# Binding a Mixed Helix-and-Strand Surface: A Worked Example with an Antibody Fv

The target is an antibiotic biosynthesis monooxygenase from Thermodesulfobacteriota, a small protein whose sequence here may be one domain of a longer chain.

Target sequence: MGKIAVVATMIAKPGKEDALKQELLGLIEPSRADEGCLKYHLHQDQADPTVFVFYENWESKELLDAHLAQPHLKAFGEKAGELLAEPFGVRILDILA

The site combines three kinds of surface. One helical stretch offers Lys61, Leu64, Asp65, Leu68, Ala69, Leu73, Phe76, Gly77 and Ala80. Strands contribute Val7, Thr9, Met10, Ile11, Val51 and the run from Gly89 to Ile92. A loop from Leu84 to Phe88 lies between the helical residues and that last strand in sequence. Much of this is nonpolar, with charge at Asp48, Lys61, Asp65, Glu86 and Arg91.

The binder is an antibody Fv, a heavy and a light variable domain, each numbered sequentially along its own chain.

Starting design, heavy then light: VH: QVQLVQSGAEVKKPGSSVKVSCKASGGFFRLLVISWVRQAPGQGLEWMGWISPLFGMANYAQKFQGRVIITADESSNTAYMELNSLKSEDTAVYYCAKHYQGPSDSSGIYRPVGLDIWGQGTMVTVSS VL: DIVLTQTPLSLPVSLGDQASISCRSSQSVLDSYGEDSLHWYLQKPGQSPKLLIYKASNRFSGVPDRFSGSGSGTDFTLKISRVEAEDLGVYFCSQANSGFRRTFGAGTKLELK

Structure prediction before any mutation:
């Protein structure tokens, strides 16, 4: 029943780094507008440009679930197979401090 | 903790289809990646494909391309595997299993690494 | 698809024996991050498979330290230092280095002599 953090990793196919980057950047404004979004930050690994990481904070499990059902996530999902080299990774974390 | 519960055993005629369900509880269904794996009697494991419910995106083993359809219903937290044009060789136990998101690797990122939670299996028997 | 070849297919043992099972991959399973995407499972009679070792050498939670995995690239080994009755069953290796697709070895049955 509390705030939660999400760490999500997405890895682009070789040659698809910039295309994935643009699609993921397109998620930022809509996701930050979703109810319960406390932080939504996209990062690219400095050493490996195919690696992208989201650091997110959400007010509750229920609000994260609602976010995951939004049209902007669905729209990205339609392109994910062409852009991702492997299934995404995700960890759900309790926020301790 | 995630748990996967599958639909019951089925007996089918050659040429028909079967659709096996895999209901998830616990965790975030949309964030799971779910594989389907079958095992013919006395034989080894055979990966069939996987689905990401969040993206609605599925991938299939070449052997099953064109015969298998893997789907997810987010409203019921249930994944499905449908196998068409059944033959006696399709007699097997069909498992669903979720991908393990393991500890971060040496570069500090999280990636799926194996199948850590398995359903109980669904026996599908194809006989005339 | 990457083919995994396990040897032996059957491994008769006495309790207390050391056991060694090989998995050879048709292509390297070493990814661009230096990790081998090679995993080991045990399936006991009448049960679903269970993850034992992930990324070639890492024991999954709750797996006893008598199990160890080794190898890199194409050649991998699972060792059991002292076989116990609960270790009997079929061992499978599996890989996911080709991105979305996964394959399994044919299995090695560990059984009493």
């Amino acid at each position: 029943m509390g705030k939660i953090a999400v760490v999500a990793t997405m890895i682009a196919k070789p040659g698809k780094e910039d295309a994935l980057k643009q699609e993921l950047l397109g998620l930022i404004e809509p996701s930050r507008a979703d109810e319960g979004c406390l932080k939504y930050h996209l990062h690219q690994d400095q050493a490996d440009p195919t690696v992208f990481v989201f650091y997110e904070n959400w007010e509750s499990k229920e609000l994260l679930d609602a976010h995951l059902a939004q049209p902007h996530l669905k729209a990205f999902g339609e392109k994910a197979g062409e852009l991702l080299a492997e299934p995404f990774g995700v960890r759900i974390l309790d926020i301790l401090a | 903790q995630v748990q996967l519960v599958q639909s019951g055993a089925e007996v089918k005629k050659p040429g028909s289809s079967v659709k096996v369900s895999c209901k998830a509880s616990g965790g975030f269904f949309r964030l799971l990646v779910i594989s389907w794996v079958r095992q013919a009697p006395g034989q080894g494991l055979e990966w069939m494909g996987w689905i990401s419910p969040l993206f609605g995106m599925a991938n299939y083993a070449q052997k099953f391309q064109g015969r298998v359809i893997i789907t997810a219903d987010e409203s019921s937290n249930t994944a499905y595997m449908e196998l068409n044009s059944l033959k006696s060789e399709d007699t097997a136990v069909y498992y669903c299993a979720k991908h393990y998101q393991g500890p971060s690797d040496s570069s500090g990122i999280y990636r799926p690494v194996g199948l850590d939670i398995w359903g109980q299996g669904t026996m599908v028997t194809v006989s005339s | 698809d990457i083919v995994l070849t396990q040897t032996p297919l059957s491994l008769p043992v006495s309790l207390g024996d050391q056991a060694s099972i090989s998995c050879r991959s048709s292509q390297s399973v070493l990814d661009s991050y230096g990790e081998d995407s090679l995993h080991w499972y045990l399936q006991k009679p009448g049960q679903s498979p269970k993850l034992l070792i992930y990324k070639a050498s890492n024991r999954f939670s709750g797996v006893p330290d008598r199990f160890s995995g080794s190898g890199s690239g194409t050649d991998f080994t699972l060792k059991i230092s002292r076989v116990e009755a609960e270790d009997l069953g079929v061992y499978f290796c599996s890989q996911a280095n080709s991105g979305f697709r996964r394959t399994f070895g044919a299995g090695t049955k560990l059984e009493l002599k």

In this design, heavy Phe28, Leu31, Leu54 and Phe55 lay against the helical residues and Phe88. The third heavy loop, from Gln101 to Pro112, ran along the strands, and light Tyr33 and Phe100 covered the far side. All structures and binding effects described here are computed predictions; nothing was measured. Each variant is compared with the parent, the best design so far, and replaces it only if predicted to be better.

1. The first variant carried heavy p.Leu54Asp. In the parent, Leu54 sat in the second heavy loop and packed against target Leu68 and Phe88. The swap was predicted to destabilize the complex by a large margin, so the parent stayed. The model gave no dependable placement for the altered complex, so its contacts cannot be read. A likely reason is that a short, negatively charged side chain has little to gain beside two nonpolar residues.

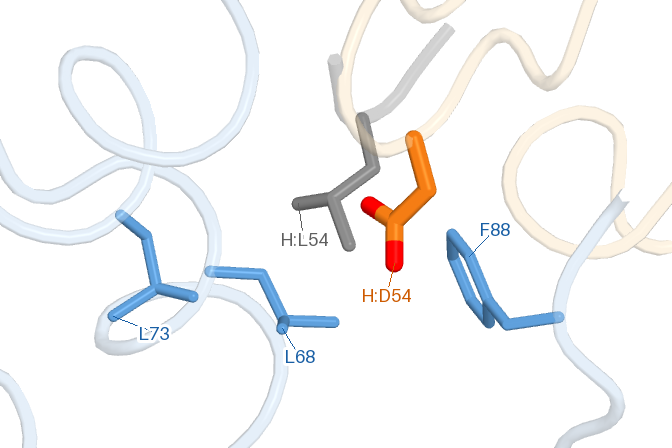
Heavy p.Leu54Asp, with the old side chain in gray, the new one in orange and target Leu68, Leu73 and Phe88 in blue. The close-ups each come from a single predicted structure, whose polar contacts are dashed; the text counts only contacts that most of the models share.

2. Next came heavy p.Phe55Val, one position along the same loop. Phe55 had the broadest nonpolar contact of the heavy chain, touching target Met10, Phe76, Gly77, Ala80 and Phe88. The variant underperformed in silico, and the parent was kept. Val55 still met Phe76, Gly77, Ala80 and Phe88 but no longer reached Met10. Heavy Met57 also lost Ala80, and the salt bridge from heavy Glu74 to target Lys74 disappeared. The smaller side chain probably filled less of this nonpolar pocket.

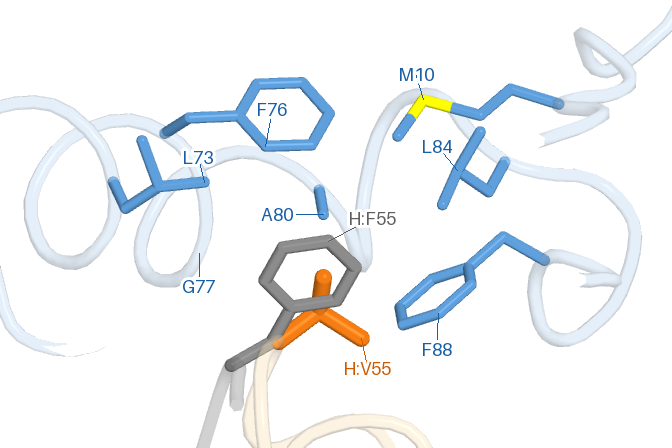
Heavy p.Phe55Val near target Met10, Phe76, Gly77, Ala80 and Phe88.

3. The third variant had heavy p.Leu31Val. Leu31, in the first heavy loop, touched target Leu68, Phe88 and Val90, bridging helix, loop and strand. The model made this variant less likely to bind, and the parent was unchanged. Val31 kept only Val90. Heavy Phe55 shifted, gaining Leu73 and losing Ala80, while heavy Gln101 lost its packing on Gly89. Valine is shorter than leucine, which may be why the contacts with Leu68 and Phe88 were lost.

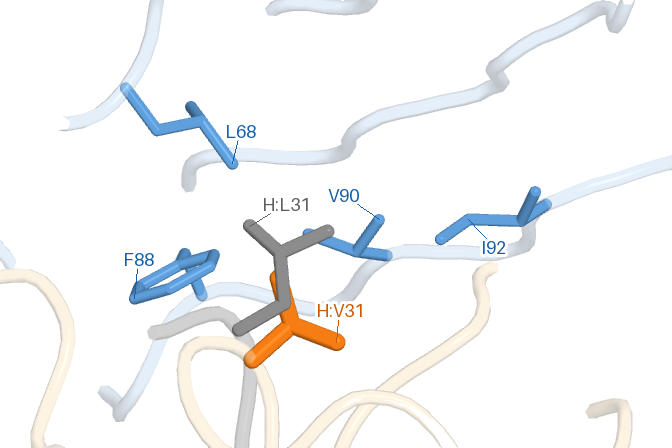
Heavy p.Leu31Val beside target Leu68, Phe88, Val90 and Ile92.

4. Position 55 changed again, this time by heavy p.Phe55Ile, replacing the same phenylalanine and its contacts with Met10, Phe76, Gly77, Ala80 and Phe88. The result was computed to be unfavorable, so Phe55 remained in the parent. Ile55 held on to Gly77, Ala80 and Phe88 but lost both Met10 and Phe76. The contact of heavy Met57 with Ala80 went too, as did the Glu74 to Lys74 salt bridge. As with valine, the aliphatic side chain appears to cover less of the pocket than the aromatic ring.

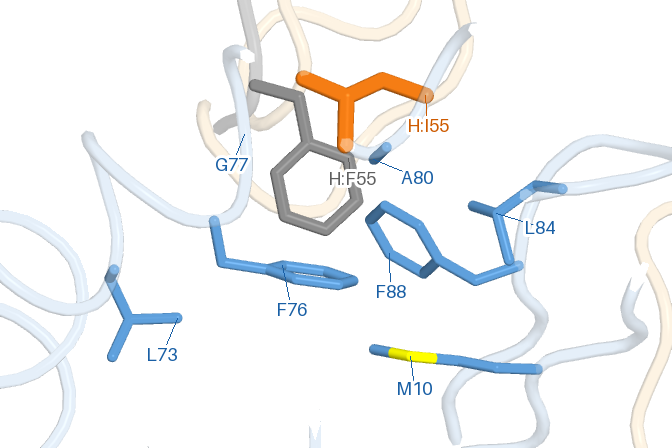
Heavy p.Phe55Ile near target Met10, Phe76, Gly77, Ala80 and Phe88.

5. Three heavy swaps then came together: p.Arg30Trp, p.Val33Ile and p.Leu54Ile. In the parent, Arg30 touched target Leu68, Val33 touched Pro87, and Leu54 touched Leu68 and Phe88. The combination was expected to be a weaker binder, and none of it was carried forward. Yet Trp30 added Ala69 to its contact with Leu68, Ile33 kept Pro87, and Ile54 added Leu73 to its partners. The only contact lost was the salt bridge between heavy Glu74 and target Lys74. These contacts do not clearly explain the drop, and the three swaps cannot be separated.

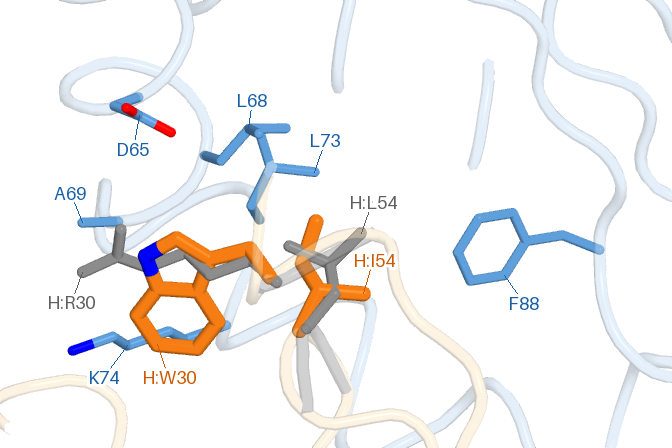
Heavy p.Arg30Trp and p.Leu54Ile near target Asp65, Leu68, Ala69, Leu73 and Phe88.

6. In the third heavy loop, the swap was heavy p.Tyr110Gln. Tyr110 had packed on target Val7 and Arg91. The variant was predicted to destabilize the complex, and the tyrosine was retained. Gln110 packed on Val90 and Arg91 and formed a hydrogen bond with Arg91, but it lost Val7. Nearby, heavy Gln101 gave up both its packing on Gly89 and its side-chain hydrogen bond to the backbone of Val90. The new hydrogen bond perhaps did not repay the nonpolar contact and the neighboring bond that were lost.

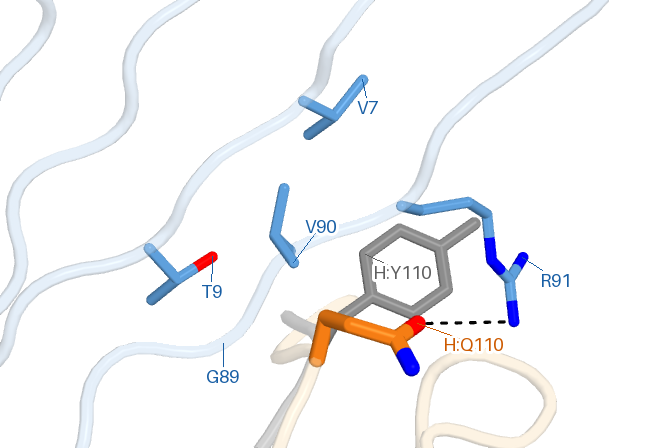
Heavy p.Tyr110Gln near target Val7, Thr9, Gly89, Val90 and Arg91.

7. The seventh variant joined heavy p.Trp50Asn and p.Phe55Tyr with light p.Phe100Leu. Trp50 had packed on target Pro87, Phe55 on its usual pocket from Met10 to Phe88, and light Phe100 on Leu84, Ala85, Glu86 and Pro87. Together the swaps were computed to be strongly unfavorable, and the parent stood. Neither heavy Asn50 nor light Leu100 held a steady contact with the target, while Tyr55 touched only Ala80, Leu84 and Phe88. Heavy Gln101 also lost its contacts with Gly89 and the backbone of Val90. The loss of two aromatic contacts around Pro87 may have contributed, but no share can be assigned to any one swap.

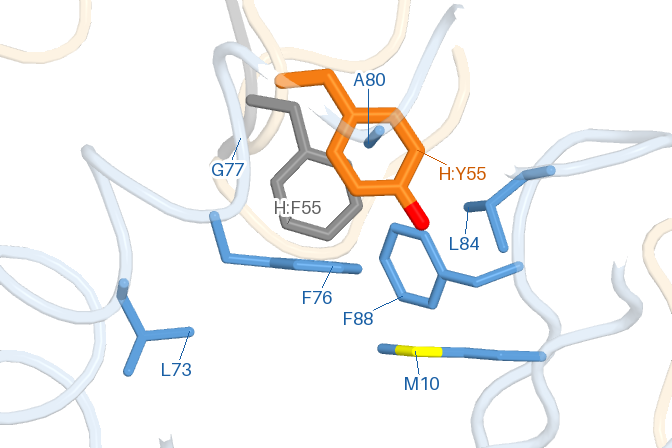
Heavy p.Phe55Tyr near target Met10, Phe76, Gly77, Ala80, Leu84 and Phe88.

8. Another heavy-chain trio followed: p.Phe28Glu, p.Leu54Ile and p.Phe55Gly. Phe28 had packed on target Lys61, Leu64 and Ile92, Leu54 on Leu68 and Phe88, and Phe55 on the pocket around Phe76 and Ala80. The variant underperformed in silico by a wide margin, leaving the parent in place. Glu28 formed a salt bridge with Lys61, and Ile54 kept both its partners, but Gly55 made only fleeting contact with the target. The binder moved on the surface, and heavy Leu31 lost Leu68 and Phe88. Glycine has no side chain to fill the pocket, a plausible contributor, though the three effects remain entangled.

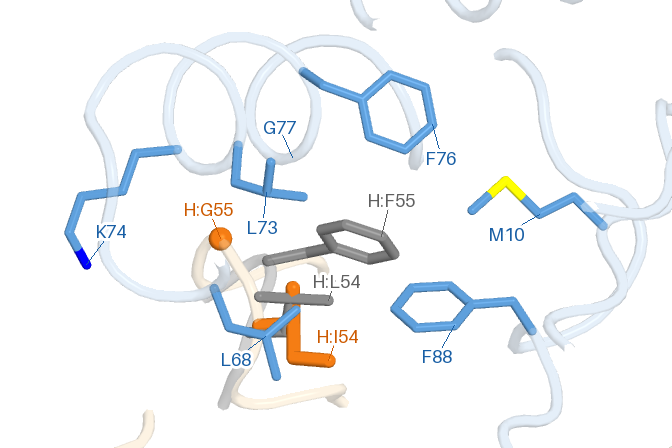
Heavy p.Phe55Gly and p.Leu54Ile near target Met10, Leu68, Leu73, Phe76, Gly77 and Phe88.

9. This variant brought together heavy p.Ser52Glu, heavy p.Leu54Phe and light p.Phe100Tyr. Ser52 had made only slight contact with target Phe88, Leu54 had packed on Leu68 and Phe88, and light Phe100 on the stretch from Leu84 to Pro87. The model made it far less likely to bind, so nothing was carried forward. Glu52 packed on Pro87, its side chain hydrogen-bonded to the backbone of Phe88, and Phe54 added Leu73. Light Tyr100, however, held no steady contact, and heavy Phe55 lost Met10. Gains on the heavy side evidently did not offset the losses elsewhere, but the contacts do not show which swap was responsible.

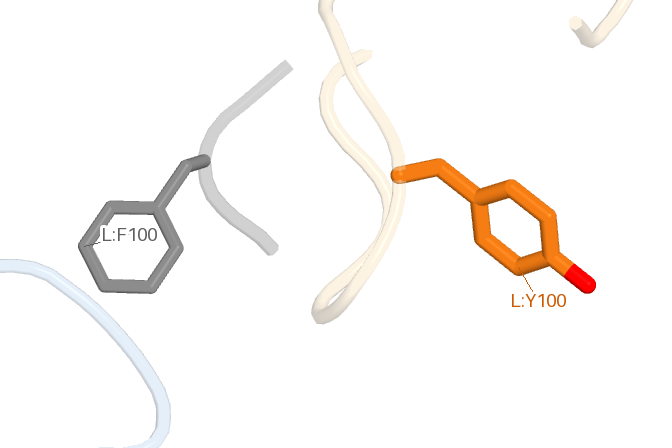
Light p.Phe100Tyr, with the old binder laid onto the new pose and no target residue close enough to be drawn.

10. The next heavy-chain combination was p.Leu54Arg, p.Gly102Ser and p.Tyr110Asp. Leu54 had packed on target Leu68 and Phe88, the backbone of Gly102 had hydrogen-bonded to Arg91, and Tyr110 had packed on Val7 and Arg91. The set was expected to be a weaker binder, and the parent did not change. Arg54 touched Leu68, Leu73 and Phe88, and Asp110 gained a salt bridge with Arg91. Against that, Ser102 had no steady contact, and Val7 was no longer covered. One attractive charge pair was apparently not enough to rescue the set, and the cost cannot be divided among its members.

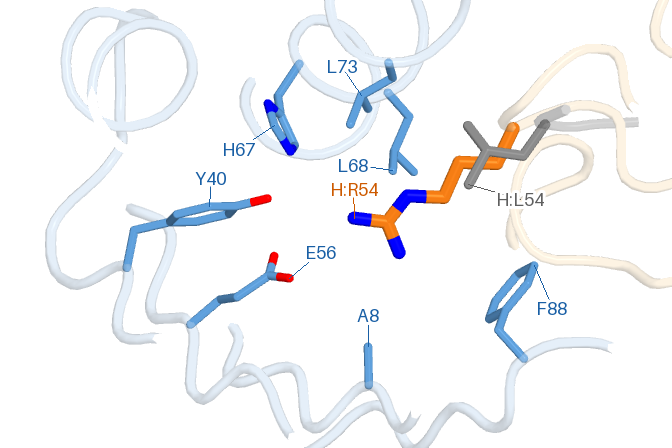
Heavy p.Leu54Arg near target Leu68, Leu73 and Phe88, with Ala8, Tyr40, Glu56 and His67 also drawn.

11. A single swap, heavy p.Gln101Asn, came next. Gln101 had packed on target Gly89, with its side chain hydrogen-bonded to the backbone of Val90. The variant outperformed the parent in silico and became the new parent. Asn101 kept both interactions, added packing on Val90, and made a hydrogen bond from its own backbone to Arg91. The backbone bond from heavy Gly102 to Arg91 was lost in exchange. The shorter amide seems to suit this edge of the strand, retaining its polar bond while sitting closer to Val90.

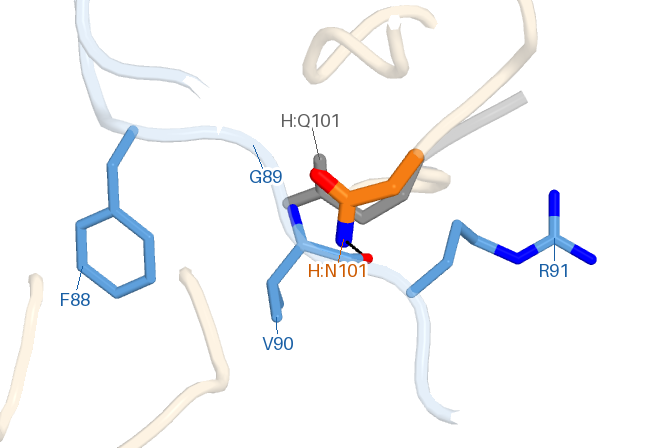
Heavy p.Gln101Asn near target Phe88, Gly89, Val90 and Arg91.

12. From this parent, heavy p.Arg30Ser altered the first heavy loop. Arg30 now formed a salt bridge with target Asp65 and packed on Leu68 and Ala69. The variant was computed to be nearly neutral, and the parent kept its arginine. Ser30 touched only Leu68, while the backbone of heavy Leu54 gained a hydrogen bond to Lys74. The charge pair with Asp65 may therefore add little to predicted binding.

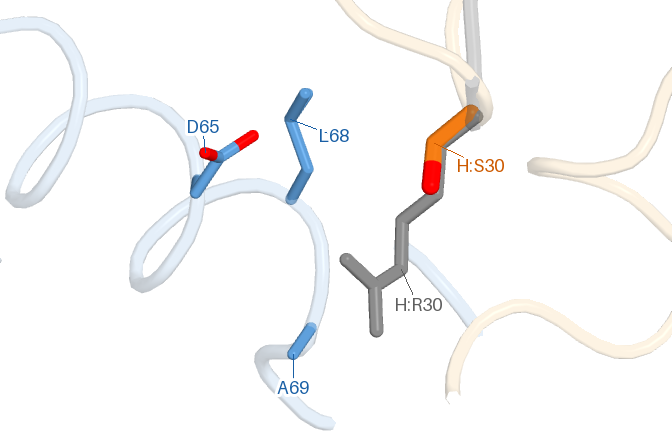
Heavy p.Arg30Ser near target Asp65, Leu68 and Ala69.

13. Heavy p.Tyr110Ile returned to the third loop, where Tyr110 now packed on target Arg91 alone. By the model, this variant was about as likely to bind as the parent, so it was not carried forward. Ile110 packed on Val7, Gly89, Val90 and Arg91, and its backbone hydrogen-bonded to Thr9. Heavy Ile109 gained Val51, and light Tyr33 gained a hydrogen bond to Asp48. Isoleucine suits the nonpolar part of this strand surface, yet the contacts do not explain why so many additions brought no clear gain.

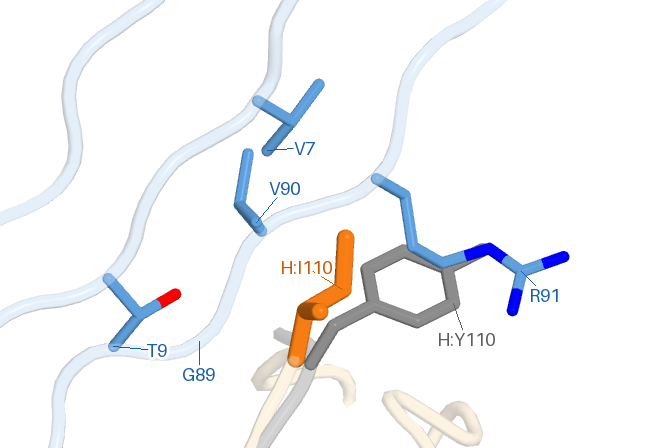
Heavy p.Tyr110Ile near target Val7, Thr9, Gly89, Val90 and Arg91.

14. Heavy p.Tyr110Arg and p.Pro112Val were then joined by light p.Tyr33Asn. The old residues had packed on target Arg91, Pro87 and Val51, respectively. This combination was predicted to destabilize the complex severely, and the parent remained. Arg110 lay near Arg91, a residue of like charge. Val112 made only slight contact with Glu86 and Pro87, and light Asn33 had no steady contact at all. Repulsion between the two arginines is a likely contributor, but the other losses cannot be set aside.

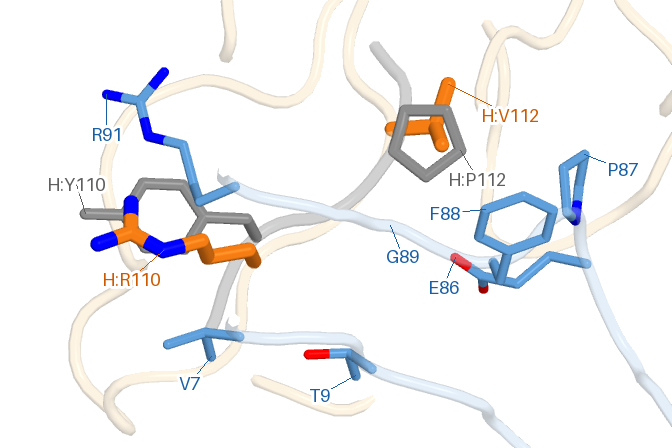
Heavy p.Tyr110Arg and p.Pro112Val near target Val7, Thr9, Glu86, Pro87, Gly89 and Arg91.

15. Heavy p.Leu31Gly removed the side chain that packed on target Leu68, Phe88 and Val90. The variant was expected to be a much weaker binder, and Leu31 stayed in the parent. The model could not settle on a dependable arrangement, so no new contacts can be described. The missing nonpolar side chain is the probable cause, in keeping with the milder loss seen with valine.

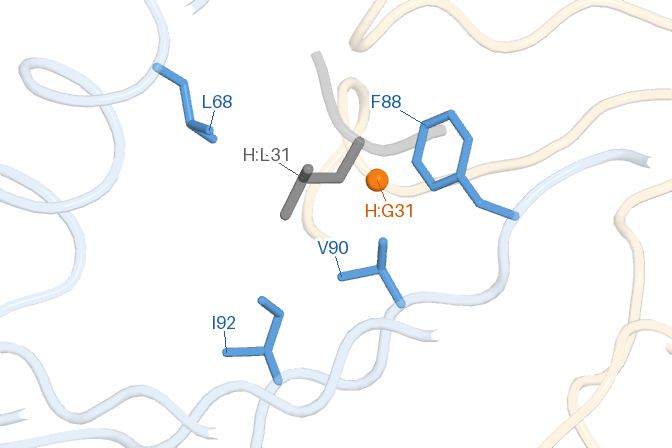
Heavy p.Leu31Gly beside target Leu68, Phe88, Val90 and Ile92.

16. Light p.Ser98Gly lay in the third light loop, where Ser98 had no steady contact with the target. Predicted binding was essentially unchanged, and the parent was kept. Gly98 made no steady contact either. A small change away from the interface would be expected to matter little.

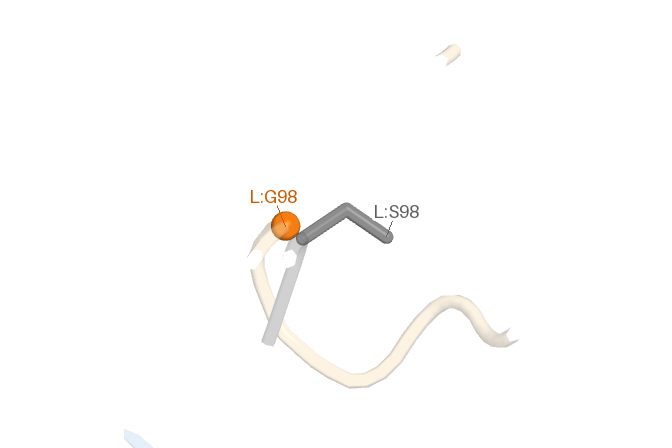
Light p.Ser98Gly, with no target residue close enough to be drawn.

17. Heavy p.Phe55Arg placed a positive charge where Phe55 had packed on target Met10, Phe76, Gly77, Ala80 and Phe88. It was computed to be strongly unfavorable, and the phenylalanine was retained. No dependable placement emerged, so the fate of the individual contacts is unknown. A charged side chain is probably a poor match for this mostly nonpolar pocket.

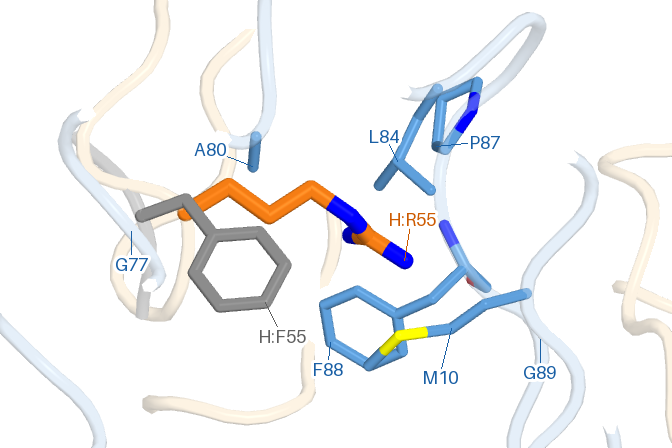
Heavy p.Phe55Arg laid onto the earlier design's pose, near target Met10, Gly77, Ala80, Leu84, Pro87 and Phe88.

18. The last variant combined heavy p.Gly102Ser, heavy p.Tyr110Ile and light p.Ser32Arg. In the parent, Gly102 and light Ser32 had no steady contact with the target, and Tyr110 packed on Arg91. The combination was predicted to stabilize the complex and became the new parent. Ser102 made slight contact with Arg91. Ile110 packed on Gly89, Val90 and Arg91, with a backbone hydrogen bond to Thr9, and light Arg32 formed a salt bridge with Asp48. Heavy Ile109 also gained Val51. Opposite charges at light Arg32 and Asp48 offer a reasonable partial explanation. Since p.Tyr110Ile alone had been nearly neutral, the gain may come from either of the other swaps or from the combination.

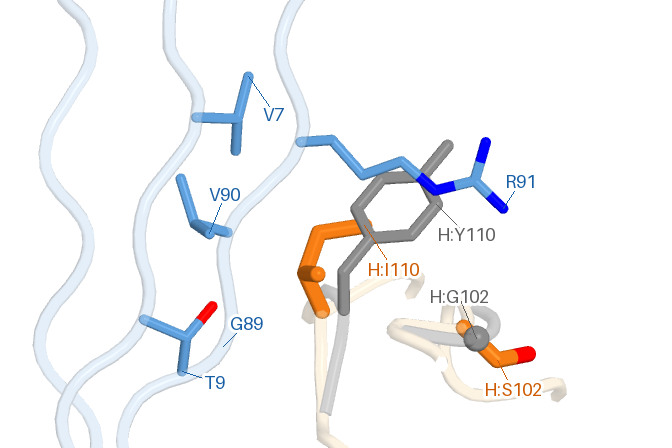
Heavy p.Tyr110Ile and p.Gly102Ser near target Val7, Thr9, Gly89, Val90 and Arg91.

This last parent was the best design overall, predicted to bind better than the starting antibody. It differs by heavy p.Gln101Asn, p.Gly102Ser and p.Tyr110Ile, and light p.Ser32Arg.

Final design, heavy then light: VH: QVQLVQSGAEVKKPGSSVKVSCKASGGFFRLLVISWVRQAPGQGLEWMGWISPLFGMANYAQKFQGRVIITADESSNTAYMELNSLKSEDTAVYYCAKHYNSPSDSSGIIRPVGLDIWGQGTMVTVSS VL: DIVLTQTPLSLPVSLGDQASISCRSSQSVLDRYGEDSLHWYLQKPGQSPKLLIYKASNRFSGVPDRFSGSGSGTDFTLKISRVEAEDLGVYFCSQANSGFRRTFGAGTKLELK

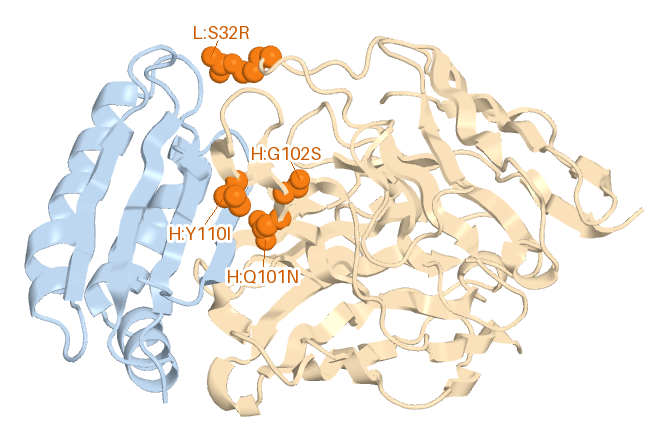
The whole final complex, with the target pale blue, the binder pale orange and the side chains that differ from the start shown as orange spheres.

## What this target wants from a binder

The predictions favor a nonpolar core on the heavy chain. Position 55 calls for a large aromatic side chain: phenylalanine was never bettered, valine and isoleucine were worse, and arginine was much worse. Tyrosine and glycine appeared there only in poor combinations, so their own effects are unknown. Position 31 favors leucine, which spans target Leu68, Phe88 and Val90; valine was worse and glycine far worse. At position 54, leucine remains the safest choice. Aspartate was strongly unfavorable, while isoleucine, phenylalanine and arginine were seen only alongside other swaps.

Along the target strand from Gly89 to Arg91, the predictions favor asparagine at heavy 101, where a short side chain can pack and still hydrogen-bond to the backbone of Val90. Heavy 110 accepts tyrosine or isoleucine about equally when changed alone, whereas glutamine was worse. Arginine is best avoided there because target Arg91 is close by, though that warning rests on a combined variant. Aspartate did pair with Arg91, but its set still fared worse.

On the light chain, arginine at position 32 is a promising partner for target Asp48, though its separate contribution is unproven. Phenylalanine at light 100 covers the loop around Glu86 and Pro87; both replacements lost steady contact, in combinations predicted to be much worse. Heavy 30 and light 98 tolerated small side chains with little predicted change. Overall, the predictions favor keeping the nonpolar core filled, placing charge only opposite a suitable partner, and not judging a swap by its number of new contacts alone.